Researcher: The target is an archaeal aromatic ring hydroxylase, possibly just one domain of it, and the starting design is a 94-residue minibinder.

Target: MVDKDTVLEKLKEVYDPEIPFNIVDLGFIRDVVIDENGNVTVKMVLTSPFCPMMRYIIGNIKSKVREIKGVNEVNVVILDERWNPDMMSDEVKKKLGFTD

Starting design: DELERFLLSSEDFTPEEKRRYIRYFRRAGKDDEELRRDLRRLIGFRLKAADRNLDPKIRRKYRREARKIYRKIKKNPRAVILLKYIPYPRYFLQ

Folding the sequences together gives this model.
């Protein structure tokens, strides 16, 4: 049975096309839910409601998560919450000067 | 600050968006005057490029100017982060 930490580690292989950081460290991934049948739901936020690169990122998420043994279906759910820089990891925020 | 005044006077952003962007911009850009100036120019040119009331040739000119500024500042990930947070004007939605 696949677990949440394995999925999150795999998602770190997915990068934003414009920013040299993975989507987990950028804070795009808000939750990962896995059912007993190996169906994975990745819950994420958008930087913009009409971000043209989002379809590219979603495709990469699905492709990477499907490489994990035991994964059946992969679904991506876009949450109502809009991404903001405070969602980035502390390390990325420090590197980019978003710390107070 | 010139960029903050531009954002506060804009009708393309909600009050919540203005407050959030100004907060993040102060964190990331307060000591970089050239970046702040470039961001204001880029945002303004993108708004003009999206303005359907303008001649398509004029909109293309603004799009070219916006691309020049973007190429200059995209080397700075802080600038790209700030640009990702700014919503595009709603005329892109029509």
């Amino acid at each position: 049975m696949v677990d949440k930490d394995t999925v999150l580690e795999k998602l770190k292989e997915v990068y934003d096309p414009e920013i040299p950081f993975n989507i987990v460290d950028l804070g795009f991934i808000r939750d990962v839910v896995i059912d007993e049948n190996g169906n994975v739901t990745v819950k994420m936020v958008l930087t913009s409601p009409f971000c043209p690169m989002m379809r590219y990122i979603i495709g990469n998420i699905k492709s990477k998560v499907r490489e994990i043994k035991g994964v059946n279906e992969v679904n991506v759910v876009i949450l109502d919450e809009r991404w903001n820089p405070d969602m980035m990891s502390d390390e990325v925020k420090k590197k980019l000067g978003f710390t107070d | 600050d010139e960029l903050e005044r531009f954002l506060l006077s804009s009708e393309d952003f909600t009050p919540e968006e203005k407050r959030r962007y100004i907060r993040y911009f102060r964190r990331a850009g307060k000591d970089d005057e050239e970046l702040r100036r470039d961001l204001r120019r880029l945002i303004g040119f993108r708004l003009k490029a999206a303005d359907r009331n303008l001649d398509p040739k004029i909109r293309r000119k603004y799009r070219r100017e916006a691309r020049k500024i973007y190429r200059k500042i995209k080397k700075n990930p802080r600038a790209v982060i700030l640009l990702k947070y700014i919503p595009y004007p709603r005329y892109f939605l029509q």

How does the binder sit?

Modeller: The prediction cannot place it on the target with confidence. All structures and binding outcomes here are computational estimates, and none has been measured. Mutations are always in the binder, and each mutant is compared with the reference, the best design so far.

Researcher: What happens with R27K in helix 2, plus the loop mutations P87G and R90H?

Modeller: Without a dependable pose, the old residues have no assignable contacts. Computed binding goes up, and this mutant becomes the reference. His90 packs against target Phe50, Lys27 grazes target Gly97 and Thr99, and Gly87 brushes target Ser48 and Arg82. Glycine may free the loop to settle, but the three effects cannot be separated.

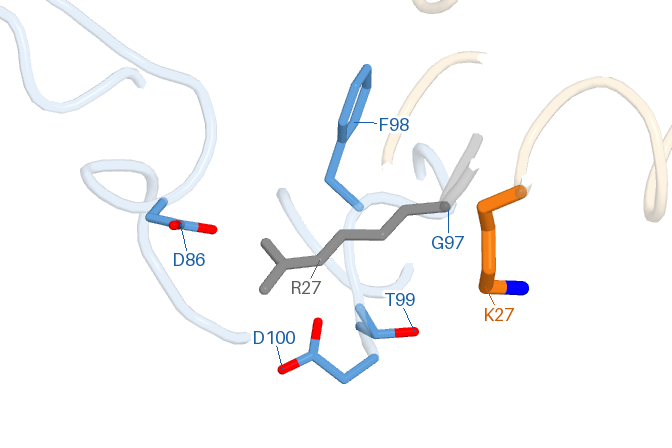
R27K near target Asp86 and Gly97 to Asp100, with the old side chain gray, the new one orange and target residues blue. Here and below, any dashes link polar atoms that lie close in one sampled model; the text counts only contacts that most of the models share.

Researcher: And Y24R with Y85K?

Modeller: Tyr24, in helix 2, lies against target Pro85, Asp86 and Phe98 and hydrogen-bonds to Asp86. Tyr85, in helix 5, rests on target Asn84 and Pro85, with a backbone hydrogen bond to target Arg82. The calculation strongly disfavors the pair, and no reliable pose remains. Flexible, charged chains are probably poor substitutes for rings around the target's proline.

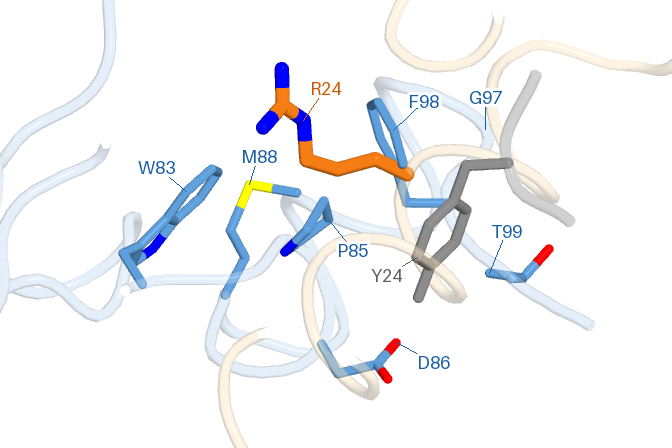
Y24R, with the mutant laid onto the reference's pose, beside target Pro85, Asp86 and Phe98.

Researcher: What about D31S and R78M?

Modeller: Loop residue Asp31 has no steady contact. Arg78, in helix 5, packs against target Leu96, Gly97 and Phe98 and hydrogen-bonds to the backbone of the first two. The mutations are predicted to be very harmful, leaving the placement uncertain. Methionine cannot donate those hydrogen bonds, a plausible cause, though D31S may contribute.

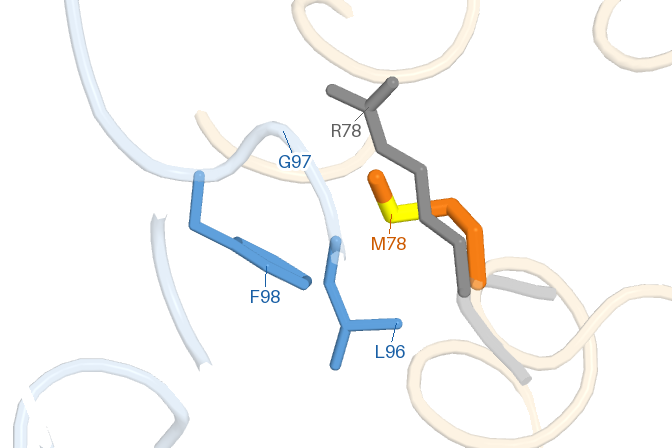
R78M beside target Leu96, Gly97 and Phe98.

Researcher: How does Y88P fare?

Modeller: Tyr88 sits in a loop with no lasting target contact. Computed binding goes down, and the pose becomes unreliable. Contacts don't explain this, but proline may restrict the loop carrying binder His90.

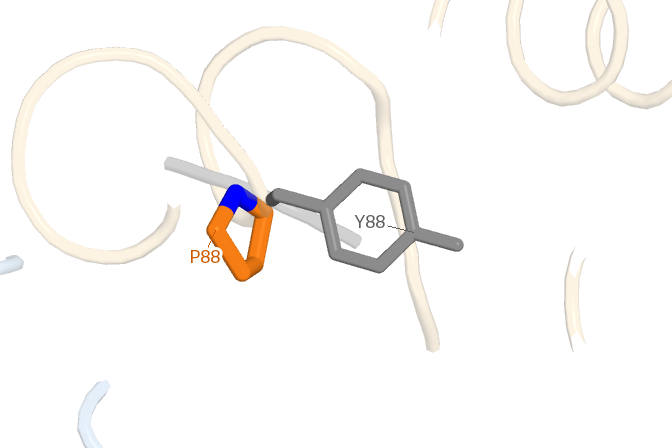
Y88P, with no target residue close enough to draw.

Researcher: Take Y21F with V80M.

Modeller: Tyr21, in helix 2, has no steady contact, while Val80, in helix 5, just reaches target Glu18 and Ile19. The calculation favors this mutant, making it the reference. Phe21 stays out of contact, but Met80 packs against Glu18, perhaps thanks to its longer reach. Binder Lys27 gains a salt bridge to target Asp100, and binder Ala28 meets target Phe98, although binder Arg78 and Tyr85 each lose a hydrogen bond. Either mutation could be responsible.

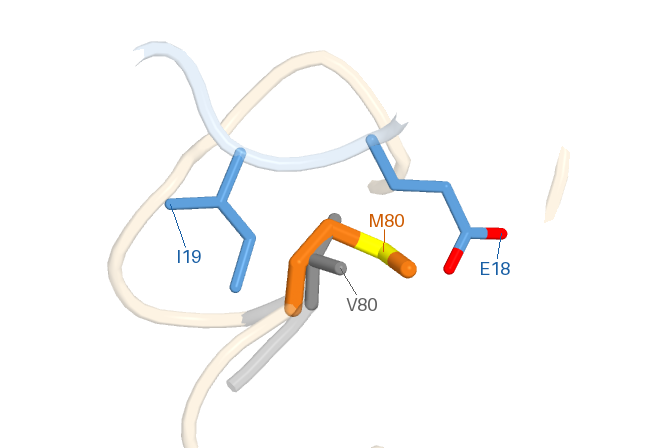
V80M beside target Glu18 and Ile19.

Researcher: What do E17L and H90Q do?

Modeller: Glu17, in helix 2, forms a salt bridge with target Arg82, and His90 lies on target Phe50. The pair is predicted to be harmful. Leu17 still packs against Arg82, and Gln90 touches target Phe50 and Pro52. However, leucine cannot pair with a charge, and binder Arg20 also loses its salt bridge to target Asp86. The added packing apparently does not compensate.

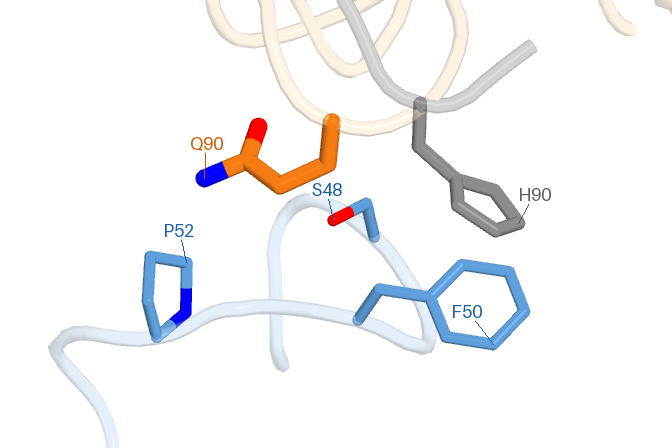
H90Q near target Ser48, Phe50 and Pro52.

Researcher: And two tryptophans in helix 5, P77W and Y85W?

Modeller: Pro77 rests on target Pro20 and Leu96, and Tyr85 on target Trp83, Asn84 and Pro85. Computed binding goes down. Trp77 covers target Ile19, Pro20 and Phe21, while Trp85 keeps the tyrosine's partners. Binder Arg23 loses its salt bridge to target Asp86, and binder Tyr24 slips off target Pro85, so the extra bulk may displace helix 2.

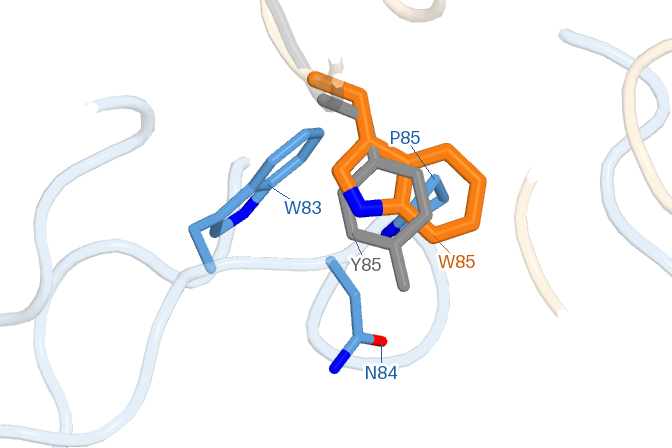
Y85W beside target Trp83, Asn84 and Pro85.

Researcher: What comes of F13M, R23K and A28R?

Modeller: Loop residue Phe13 packs against target Arg82. In helix 2, Arg23 pairs with target Asp86, and Ala28 touches target Phe98. This mutant is disfavored by the calculation. Met13 only skims Arg82, Lys23 switches to target Asp100, and Arg28 finds no steady partner. Losing a flat ring against arginine, or a compact neighbor for Phe98, could each matter.

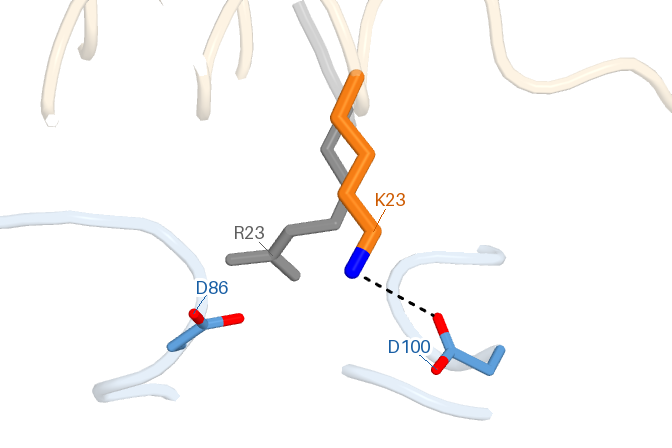
R23K with target Asp86 and Asp100.

Researcher: Suppose F13M comes with R20E and Y24H.

Modeller: Phe13 lies on target Arg82. Arg20, in helix 2, touches target Asn84 and forms a salt bridge with target Asp86, to which Tyr24 also hydrogen-bonds. Computed binding goes down sharply. Met13 again makes scant contact, and His24 keeps target Pro85 and Phe98 but loses Asp86. Glu20 puts a negative charge beside that aspartate, so attraction probably turns into repulsion.

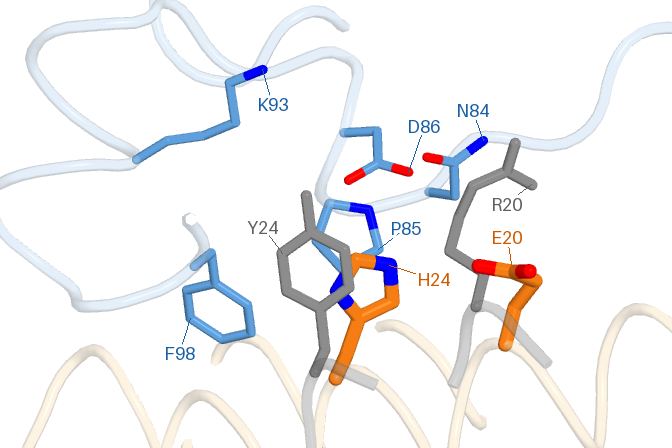
Y24H and R20E near target Asn84, Pro85, Asp86 and Phe98.

Researcher: What about E17D alone?

Modeller: Glu17 holds the salt bridge to target Arg82. Shortening it is predicted to be helpful, and this becomes the reference. Asp17 keeps the bridge, binder Arg20 gains packing on target Pro85 and Asp86, and binder Met80 reaches target Ile19, while a few other contacts drop away. The shorter acid may let helix 2 sit more snugly.

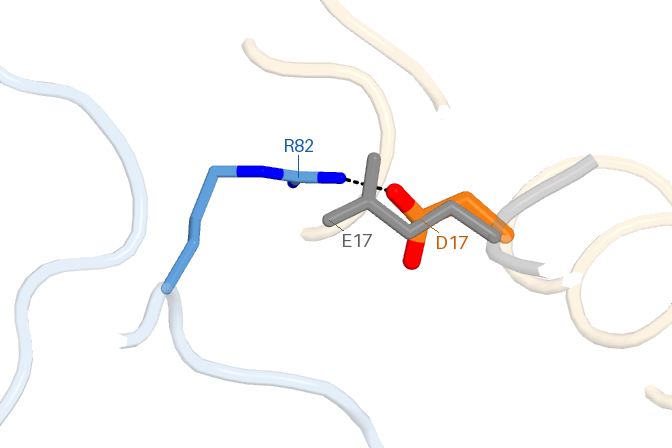
E17D beside target Arg82.

Researcher: How about F13Y, Y85R and H90Y?

Modeller: Phe13 leans on target Arg82 and His90 on target Phe50. Tyr85 packs against target Asn84 and Pro85, and its backbone bonds to Arg82 in this reference. The calculation heavily disfavors the trio and finds no trustworthy pose. Arg85 would bring positive charge near the target's Arg82, but either new tyrosine could also fit badly.

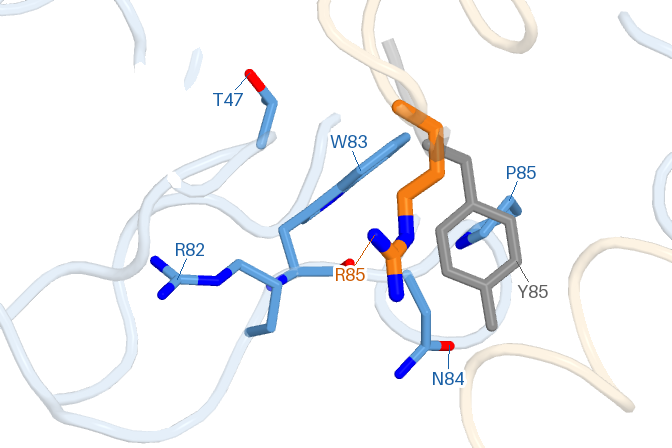
Y85R near target Thr47 and Arg82 to Pro85.

Researcher: And Y24P with Y85F?

Modeller: Both tyrosines touch target Pro85, and Tyr24 also contacts target Asp86 and Phe98. The pair is predicted to be severely harmful, with no convincing placement. Proline removes the aromatic ring and may disrupt helix 2. Phe85 lacks only a hydroxyl, so it is the lesser suspect, though its own effect is unknown.

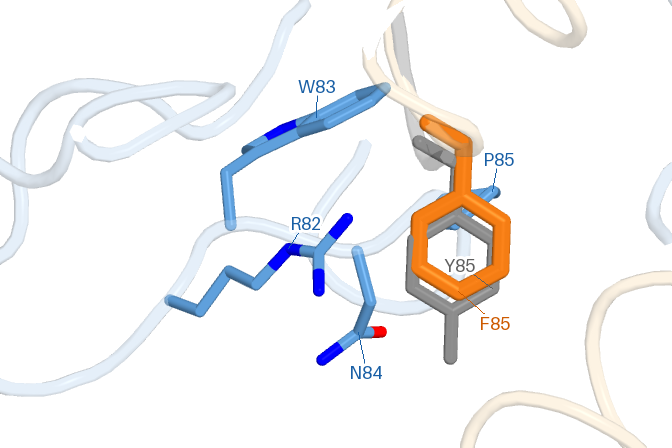
Y85F beside target Arg82 to Pro85.

Researcher: What do K18R and N76D give?

Modeller: Neither Lys18, in helix 2, nor Asn76, in the loop before helix 5, contacts the target steadily. The mutant is favored by the calculation and becomes the reference. The new residues stay out of contact too. Binder Asp12 gains a backbone hydrogen bond to target Arg82, while binder Ile81 leaves target Leu96. The effect seems indirect: aspartate might stabilize the start of helix 5.

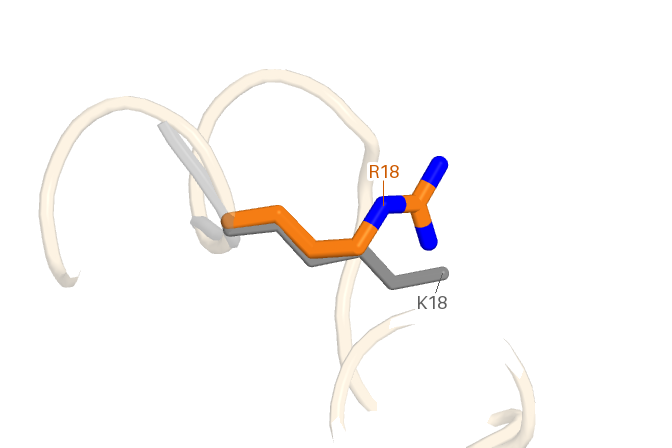
K18R, with no target residue near enough to show.

Researcher: Consider Y85H with F92Y.

Modeller: Tyr85 has its packing on target Asn84 and Pro85 and its backbone bond to target Arg82. Loop residue Phe92 has no steady partner. Computed binding goes down. Tyr92 adds no contact, and His85 keeps the packing but loses the bond. The smaller, more polar ring may cover this patch less well.

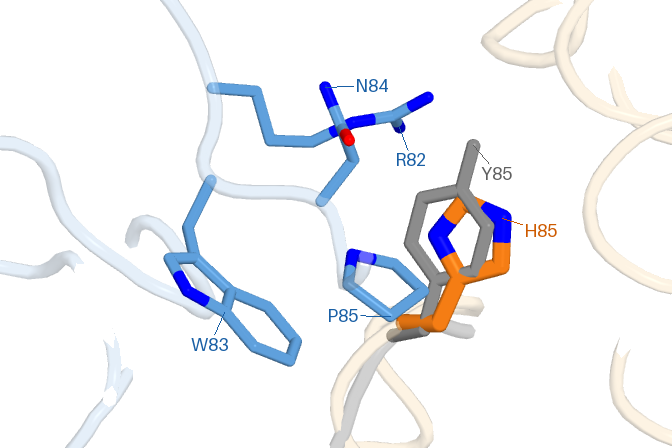
Y85H next to target Arg82 to Pro85.

Researcher: And E33P?

Modeller: Glu33, in helix 3, makes no steady target contact. The mutation is predicted to be harmless, with binding about unchanged, so the reference stays. Pro33 is also out of contact, and binder Arg20 adds a hydrogen bond to target Asn84. This spot apparently tolerates proline.

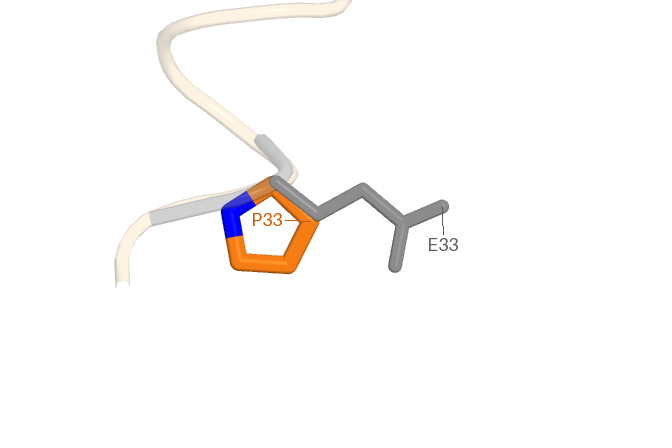
E33P, with no target residue within drawing range.

Researcher: What if Y85H comes with R46L?

Modeller: Tyr85 sits on target Asn84 and Pro85, while Arg46, in helix 3, has no lasting contact. The calculation disfavors the pair. Leu46 gains no partner, and His85 keeps both the packing and the backbone bond, so losing that bond cannot be the general explanation. Binder Asp12 and Asp17 both let go of target Arg82, which may be the cost here.

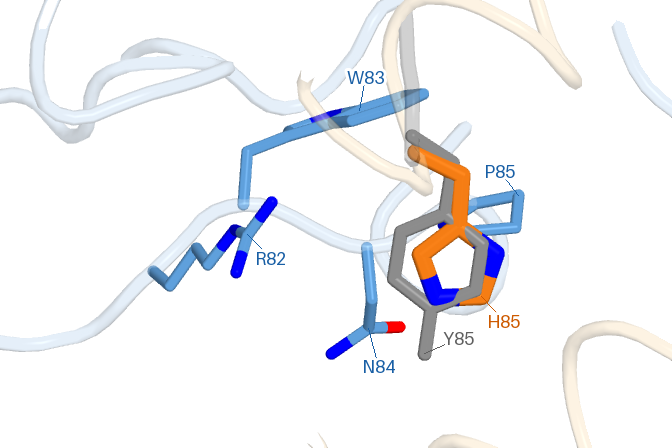
Y85H alongside target Arg82, Trp83, Asn84 and Pro85.

Researcher: And Y85H with L42A?

Modeller: Tyr85 starts with the same partners, and Leu42, in helix 3, has none on the target. The combination is predicted to be harmful. Ala42 remains out of contact, and His85 packs as before but without the backbone bond. Binder Phe13 and Asp17 lose target Arg82, and binder His90 loses target Phe50. Three setbacks with different companions suggest histidine suits position 85 poorly, though it never appears alone.

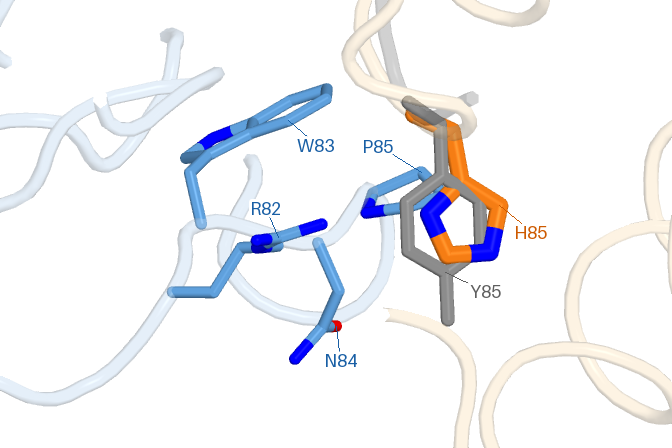
Y85H near target Arg82, Trp83, Asn84 and Pro85.

Researcher: Which design comes out best overall?

Modeller: The one carrying E17D, K18R, Y21F, R27K, N76D, V80M, P87G and R90H. Its computed binding is far better than the start's, and its interface is predicted with confidence.

Final design: DELERFLLSSEDFTPEDRRRFIRYFRKAGKDDEELRRDLRRLIGFRLKAADRNLDPKIRRKYRREARKIYRKIKKDPRAMILLKYIGYPHYFLQ

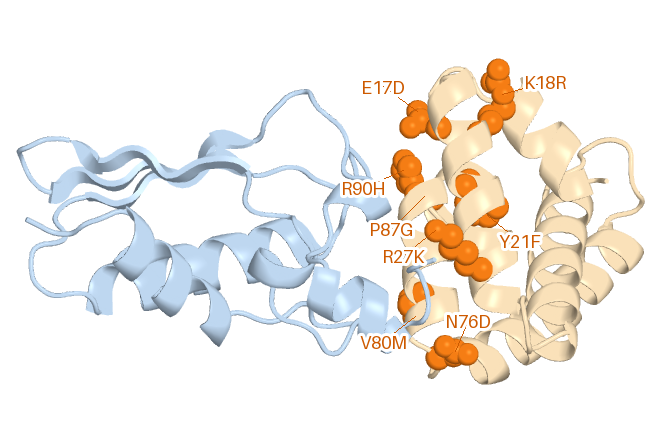
The whole final complex, with the target pale blue, the binder pale orange and side chains that differ from the start as orange spheres.

Researcher: So what does this target want from a binder?

Modeller: The predictions favor two helices combining packing with matched charges. On binder helix 2, that means a short acid at 17 for target Arg82, supported by binder Asp12 and Phe13. It also means arginines at 20 and 23 for target Asp86, and lysine at 27 for target Asp100. Binder Tyr24 offers a ring to target Pro85 and Phe98 plus a hydrogen bond to Asp86, with a small residue at 28 against Phe98.

On helix 5, binder Pro77 and Arg78 meet target Leu96. The nonpolar Met80 and Ile81 cover target Ile19, and binder Lys84 pairs with target Asp16 and Glu18. Tyrosine is favored at 85, against target Asn84 and Pro85, and binder His90 reaches target Phe50 from the following loop.

The calculations argue against an acid facing target Asp86, uncharged replacements at binder 17 or 78, tryptophans at 77 and 85 together, proline at 88, and replacing Tyr24 or Tyr85. Most of these lessons come from combined mutations, so individual blame remains an inference.